The site on this DUF3558 domain-containing protein from Pseudonocardia poses a problem of mixed chemistry. Methionine, leucine and isoleucine side chains lie among acidic and basic ones, so a binder has to cover greasy surface without stranding the charges beside it. The starting point was a 66-residue minibinder with three helices.

Target sequence: MTHQRGLSAILLLGALTLAGCASTTAGTPTVQEAQEQAASRLPGADAGPPIDGCALLSAAEVSDLIGANDGGRPSGISTAGGGCMWENQTTYHSVTVEVGNPGSAPGGVLPKWDPMLGEERKVGTDMRDINGGIEFAAGDRDCMVQVSTTDAAADRASGLALVEKVRQRVG

Starting binder: MKGLTQSEIIQAIKSIVPEKAEESPSGFNPEDIFDLAEELSEKYDIDENLVMPAIIFQLKLIRQAQ

A model of the two together, with the target as the first chain:
Amino acid sequence: MTHQRGLSAILLLGALTLAGCASTTAGTPTVQEAQEQAASRLPGADAGPPIDGCALLSAAEVSDLIGANDGGRPSGISTAGGGCMWENQTTYHSVTVEVGNPGSAPGGVLPKWDPMLGEERKVGTDMRDINGGIEFAAGDRDCMVQVSTTDAAADRASGLALVEKVRQRVG
Amino acid sequence: MKGLTQSEIIQAIKSIVPEKAEESPSGFNPEDIFDLAEELSEKYDIDENLVMPAIIFQLKLIRQAQ
Repeated sequence: MTHQRGLSAILLLGALTLAGCASTTAGTPTVQEAQEQAASRLPGADAGPPIDGCALLSAAEVSDLIGANDGGRPSGISTAGGGCMWENQTTYHSVTVEVGNPGSAPGGVLPKWDPMLGEERKVGTDMRDINGGIEFAAGDRDCMVQVSTTDAAADRASGLALVEKVRQRVG
Repeated sequence: MKGLTQSEIIQAIKSIVPEKAEESPSGFNPEDIFDLAEELSEKYDIDENLVMPAIIFQLKLIRQAQ
């Protein structure tokens, strides 16, 4: 008659030792880590391969708008979409492209405007002005471009021209 | 040490937006959006014209999850 009741207490102690192996020594999240966490909260984040936002515009297309620049830095807000910001580091002029995840513009149509975002400012079929950015649908993705210089009227015109290029390249 | 680029500042701003929207008792209305943009523009010394579109577009994508 071998009794194994004493072994049950050992099993409980063993479970405690297994729980102690995790490393939790991470400090305050960096800007990059916070950006990745925010991106994972967006709809469609797992829906496909990411888009390289910095590949959507050529160096010439960007330099024609803002001159010499940093060549673009990835700045996407989603893991299956992408974004890029080019910056002239002398003037602080910039070009921004943001590409949302698949399904962010279902059926290739911008979603209904939420009046909690402010006044809807339509600038064409399936395009909105959002305080100097131009929102548009490219495929089933909600996107934005923004040209930022010192000439707001020229920036809007340049942004509208970029919409057509991004629509063809996101596809 | 080194200051943040405009790109890094905009990315930091976008990462804050979900928490600000969840915390807002008013549901993060247009006045809240403007107030946040003004605060962050002043804090980071960055043009509001870059901040406002970044906040609005981020909110738009978050709310589409509904």

Every structure, and every gain, loss or neutral effect described here, was computed rather than measured. Each variant was made from the baseline, the best design up to that point, and compared with it.

## Variant 1: Q58W/L59Y/Q64V

The predicted binding outcome for Q58W/L59Y/Q64V was a large loss. In helix 3, Trp58 reached target Leu42, Ile77 and Glu98, making more contact than the glutamine had. However, Tyr59 lost leucine's packing on target Leu117, Val64 gave up a hydrogen bond to target Asp142, and the binder shifted. No one swap could be blamed.

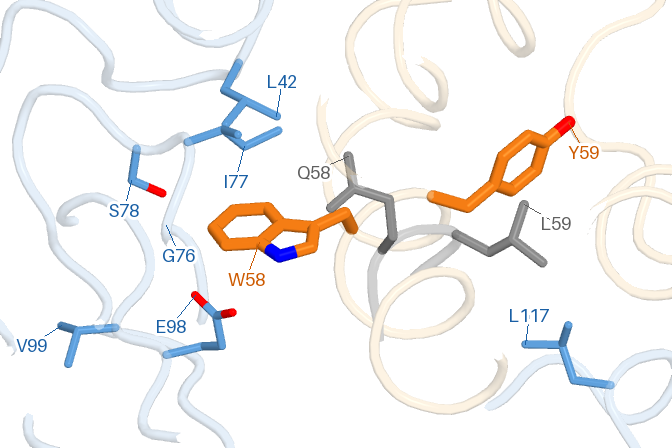
Q58W and L59Y near target Leu42, Ile77, Glu98 and Leu117, with old side chains gray, new ones orange and target residues blue. Only one of the repeated predictions is pictured each time, with dashes for its possible hydrogen bonds; some don't hold up in repeat predictions, and the text doesn't count them.

## Variant 2: S15K

In predicted binding, the S15K variant was essentially unchanged. Ser15 in helix 1 had rested on target Ala34 and Gln35, whereas lysine found no lasting partner. That small contact seemed dispensable, and the baseline stayed.

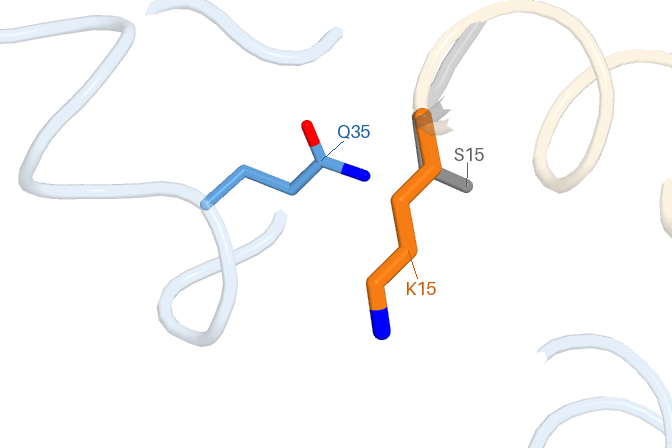
S15K beside target Gln35, with the old binder laid onto the new pose.

## Variant 3: A12P

For A12P, the prediction was much weaker binding. Ala12 had only grazed target Val31 and Gln35; proline lost even that, and the pose moved. Proline cannot donate a backbone hydrogen bond, so it probably distorted helix 1.

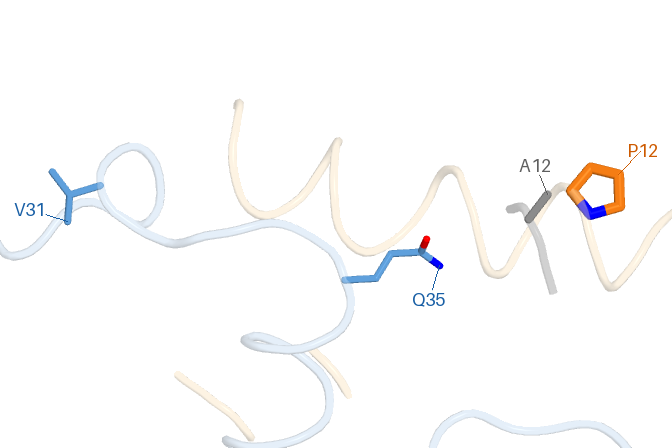
A12P near target Val31 and Gln35.

## Variant 4: E8Y/E19R/R63A

The computed effect of E8Y/E19R/R63A on binding was a large reduction. The swaps removed two salt bridges, binder Glu8 to target Arg73 and binder Arg63 to target Asp114, and put a positive charge at position 19, near target Arg41. Electrostatics may explain the loss, but the variant could not be placed reliably, leaving its contacts unknown.

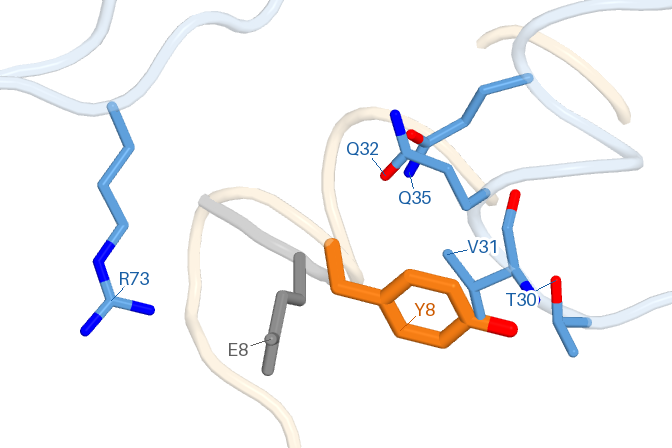
E8Y near target Val31, Gln35 and Arg73, with the variant laid onto the earlier design's pose.

## Variant 5: Q58K

With Q58K, predicted affinity went down. Both side chains merely brushed the area around target Ile77, but the binder shifted and its Gln6 lost hydrogen bonds to target Glu87 and Tyr92. A charge beside this greasy patch may have unsettled the pose.

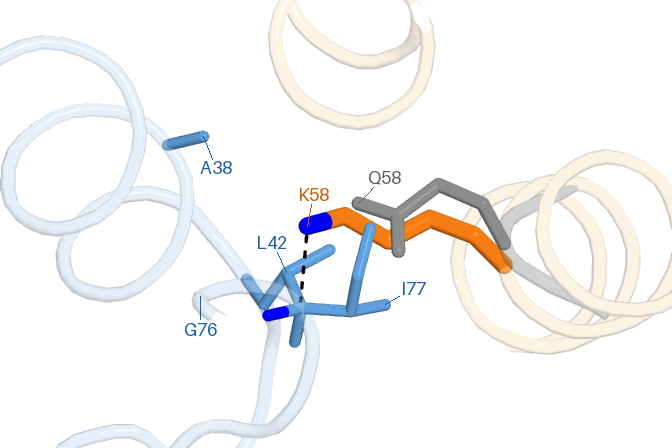
Q58K near target Ala38, Leu42, Gly76 and Ile77.

## Variant 6: F28R

The binder bearing F28R fell far short of the baseline in predicted binding. This loop position hardly met target Met116 before or after, and only neighbouring Asn29 lost its packing there, too little to explain the drop. The phenylalanine may have supported the binder's own fold, a job that suits arginine poorly.

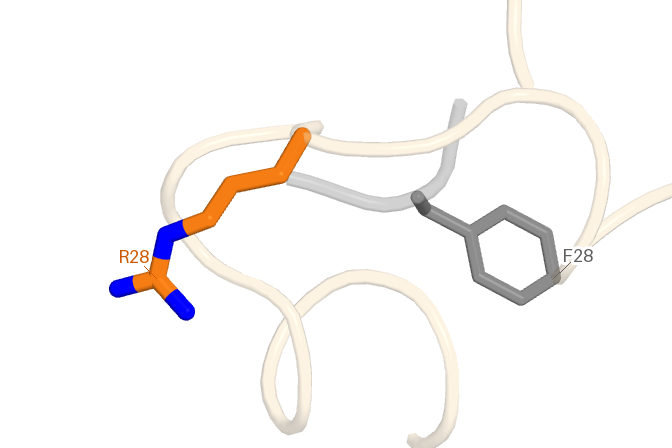
F28R, with the old binder laid onto the new pose and no target residue close enough to draw.

## Variant 7: T5W/Q6Y/S7D

T5W/Q6Y/S7D came out as a large loss in predicted binding. Binder Gln6 had hydrogen-bonded to target Glu87 and the Tyr92 backbone. Now Trp5 took over those two residues, Tyr6 lay on target Met85, and Asp7 paired with target Arg73. These reasonable-looking contacts belonged to a different pose, suggesting that the start of helix 1 helped set the binder's orientation.

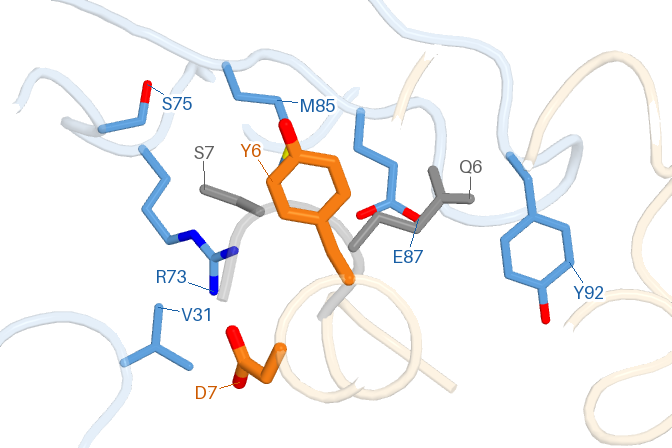
Q6Y and S7D near target Arg73, Met85, Glu87 and Tyr92.

## Variant 8: P53A

Predicted binding improved with P53A. Pro53 in helix 3 had packed on target Asn131, Met144 and Gln146, while alanine settled against Ile130 and Met144. Nearby, binder Asp47 gained a hydrogen bond to target Ser148, and binder Asn49 traded one with target Gln146 for one with Asn131. A small, helix-friendly residue probably let this end of the helix sit better. P53A was carried forward.

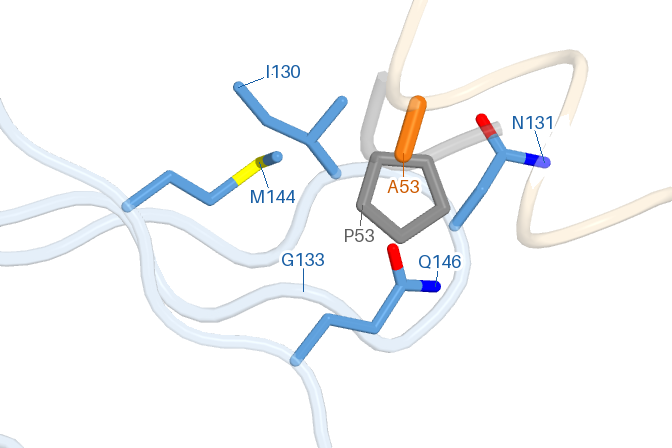
P53A among target Ile130, Asn131, Met144 and Gln146.

## Variant 9: S7A/F28L/F57W

The prediction for S7A/F28L/F57W was stronger binding. Ala7 gave up serine's hydrogen bonds but packed on target Arg73 as well as Met85. Leu28 remained at the edge of target Met116, and Trp57 covered the same target residues as phenylalanine: Glu98, Asp142, Cys143 and Met144. Binder Gln64 lost its hydrogen bond to target Asp142. The credit could not be divided, and all three swaps entered the baseline.

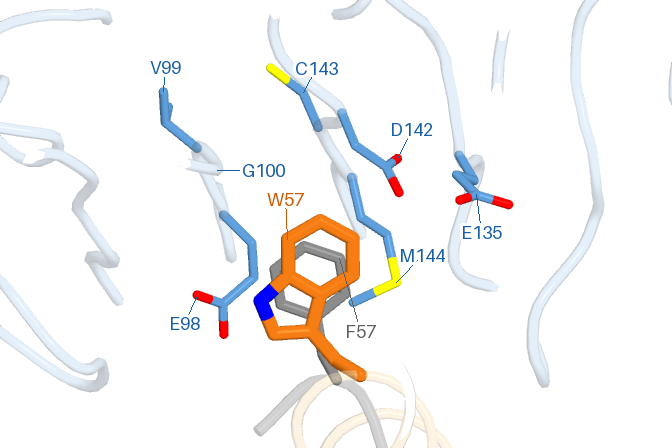
F57W against target Glu98, Asp142, Cys143 and Met144.

## Variant 10: S15P/L28F/D45N

The computed effect of S15P/L28F/D45N on binding was a reduction. Pro15 packed more closely on target Val31 and Gln35, but binder Gln11 lost its contact with Gln35. Positions 28 and 45 stayed peripheral. Proline strain in helix 1 was one plausible cause, and restoring Phe28 was another.

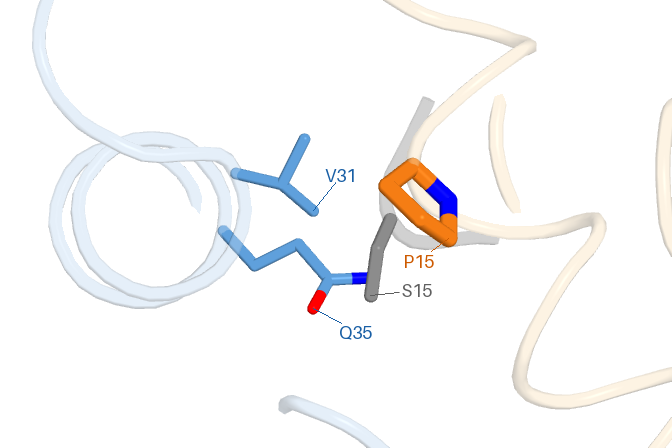
S15P beside target Val31 and Gln35.

## Variant 11: R63K

With R63K, predicted affinity stayed flat. Lysine in helix 3 kept the salt bridge to target Asp114 and added some packing against it. Either positive side chain seemed to serve, and Arg63 was retained.

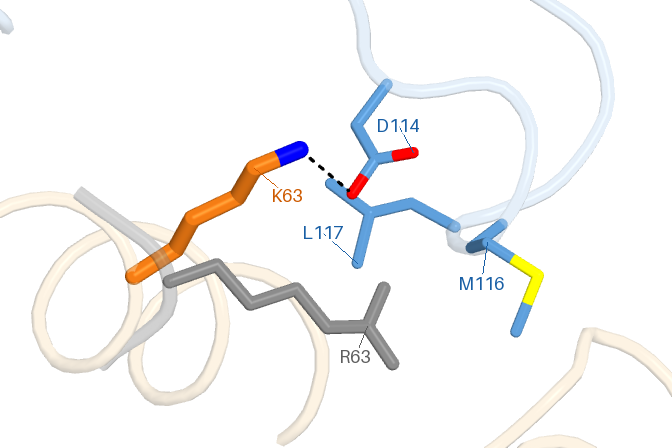
R63K near target Asp114, Met116 and Leu117.

## Variant 12: W57F

The binder bearing W57F performed like the baseline in predicted binding. The smaller ring covered the same four target residues, including Met144. This suggested that variant 9 owed its gain more to S7A, F28L or both. Trp57 stayed.

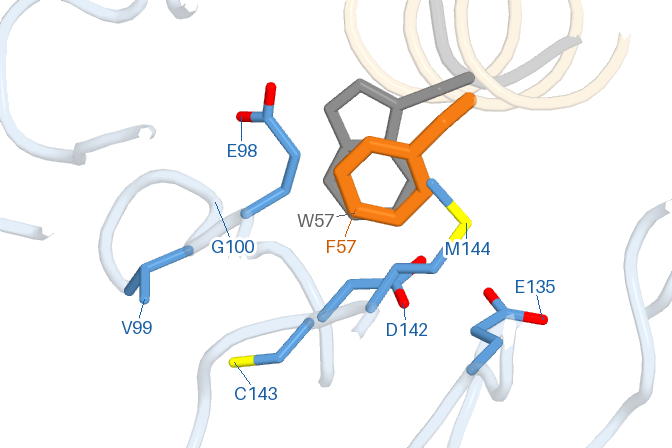
W57F against target Glu98, Asp142, Cys143 and Met144.

## Variant 13: K43P/A53S/W57F

The predicted binding outcome for K43P/A53S/W57F was a loss. Ser53 added a hydrogen bond to target Gln146, while binder Asn49 lost packing on target Asn131. Position 43 made no lasting target contact. Since W57F alone was neutral, suspicion fell on the proline in helix 2 or the hydroxyl beside target Ile130 and Met144.

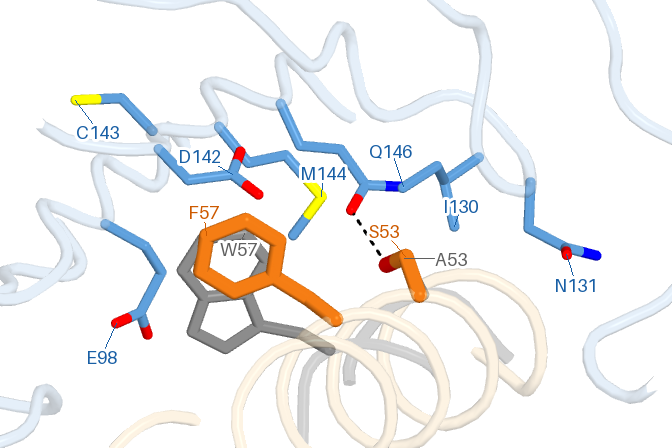
W57F and A53S near target Ile130, Asp142, Met144 and Gln146.

## Variant 14: A7S/L59W/R63M

In predicted binding, the A7S/L59W/R63M variant was badly impaired. Ser7 stopped packing on target Arg73, and uncharged Met63 abandoned the salt bridge to target Asp114. Trp59 still touched target Leu117, but its bulk may have contributed to the shift in pose. The three effects could not be separated.

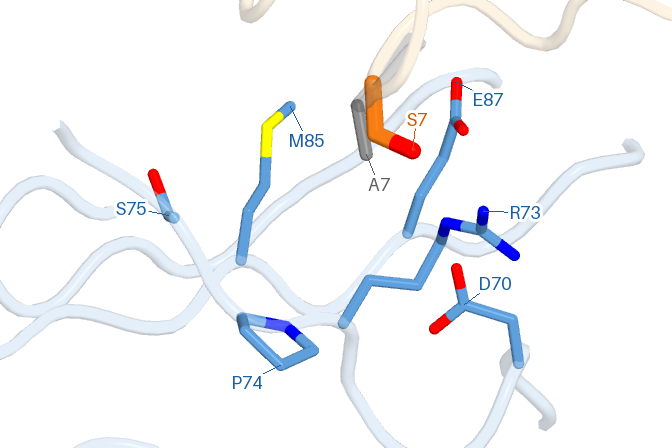
A7S near target Arg73, Met85 and Glu87.

## Variant 15: W57M

W57M was predicted to make little difference to binding. Methionine kept the contact with target Met144 and reached Ile130 and Glu135 in place of Glu98, Asp142 and Cys143. The position appeared to accept a sizeable hydrophobic group, aromatic or not. The baseline was kept.

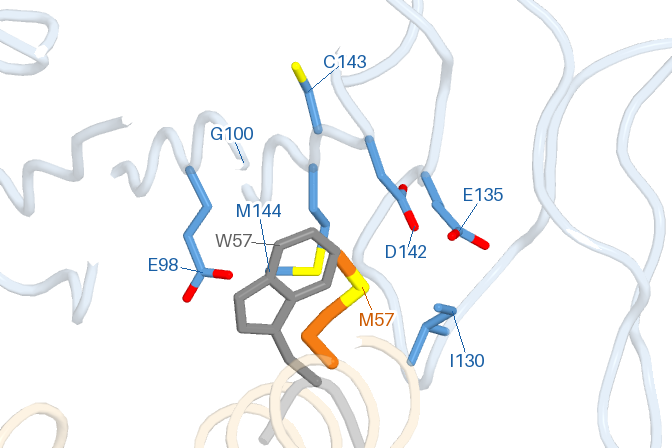
W57M among target Glu98, Ile130, Glu135 and Met144.

## Variant 16: K14A/E19R/K60R

The computed effect of K14A/E19R/K60R was weaker binding. Ala14 lost lysine's salt bridge to target Glu98 and its hydrogen bond to the target Ser75 backbone, and Arg19 left target Leu18. Arg60 preserved the salt bridges to target Glu135 and Asp142, so the two helix 1 swaps were the likelier causes.

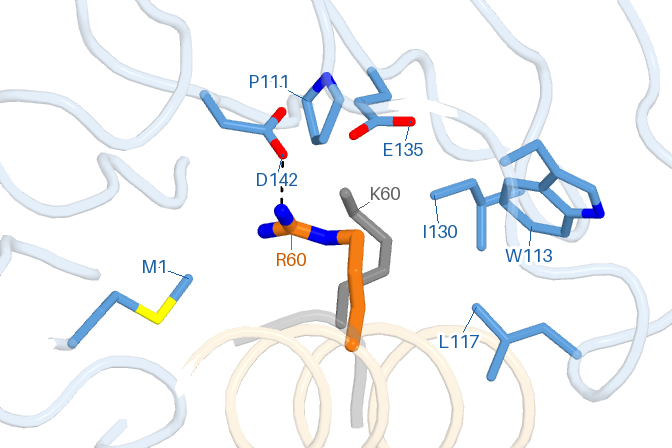
K60R near target Leu117, Glu135 and Asp142.

## Variant 17: A7N/L28T/A53T

With A7N/L28T/A53T, predicted affinity dropped sharply. Asn7 made hydrogen bonds to target Asp70, Met85 and Glu87, and Thr53 to target Ile130, Asn131 and Gln146, but the binder moved. Larger polar groups may have crowded two close-fitting spots. Thr28, still scarcely touching the target, may also have weakened the binder's fold.

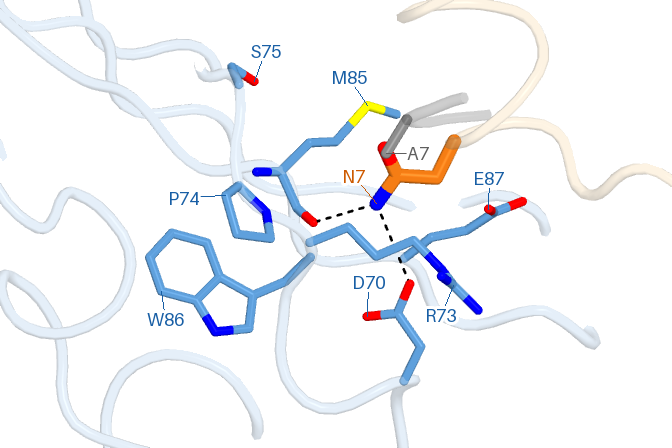
A7N near target Asp70, Arg73, Met85 and Glu87.

## Variant 18: M1R/D45E/L59Y

The binder bearing M1R/D45E/L59Y greatly underperformed the baseline in predicted binding. Positions 1 and 45 made no lasting target contact. Tyr59 kept target Leu117 and hydrogen-bonded to Asp114, but the pose shifted and binder Ile33 lost its own hold on Leu117. All three variants with an aromatic residue at 59 shifted and fared badly, which pointed to crowding, although none tested that swap alone.

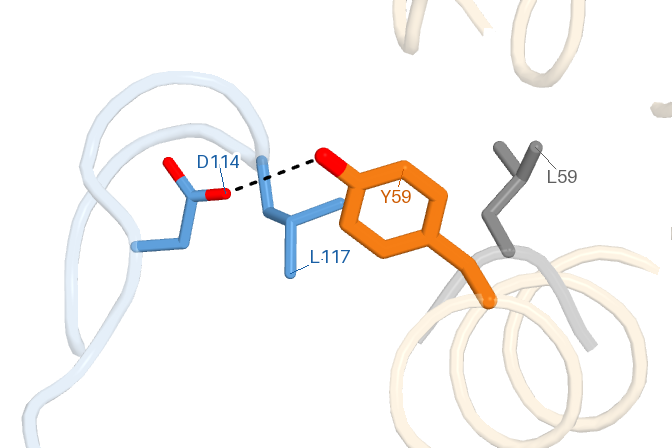
L59Y beside target Asp114 and Leu117.

## The resulting design

The best design overall was variant 9, carrying S7A/F28L/P53A/F57W. It was predicted to bind better than the starting binder, with a confidently modelled interface.

Final binder: MKGLTQAEIIQAIKSIVPEKAEESPSGLNPEDIFDLAEELSEKYDIDENLVMAAIIWQLKLIRQAQ

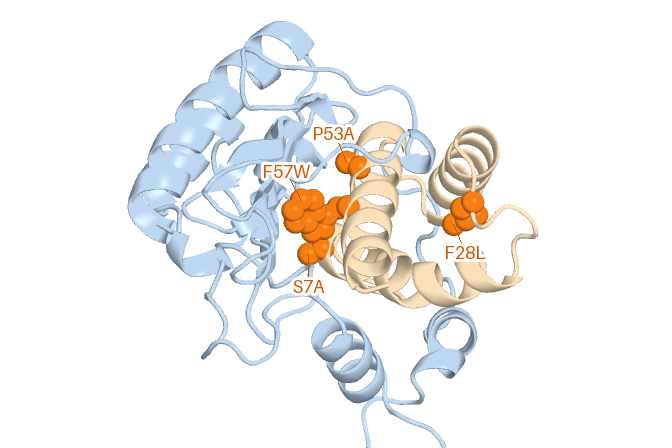
The whole final complex, with the target pale blue, the binder pale orange and side chains that differ from the start as orange spheres.

## What this target wants

The predictions favored a hydrophobic face on helix 3. That meant a small alanine at 53 and tryptophan, phenylalanine or methionine at 57, both against target Met144, with Ile56 and Leu59 on target Leu117. In helix 1, the best design had Gln6 against target Glu87 and Tyr92, and Ala7 against target Arg73 and Met85. Position 28 did best with a hydrophobic residue, despite hardly meeting the target.

The predictions also favored keeping positive charges opposite the target's acids: Lys14 at Glu98, Lys60 at Glu135 and Asp142, and arginine or lysine at 63 facing Asp114. The losses accompanying removal of the charge at 14 or 63 all came from combined swaps.

The clearest things to avoid were proline at 12, arginine at 28 and lysine at 58, each unfavorable alone. Other new helical prolines, aromatics at 59, and polar residues at 7 or 53 were suspect on weaker evidence. Extra hydrogen bonds did not bring a predicted gain in the variants that displaced the binder.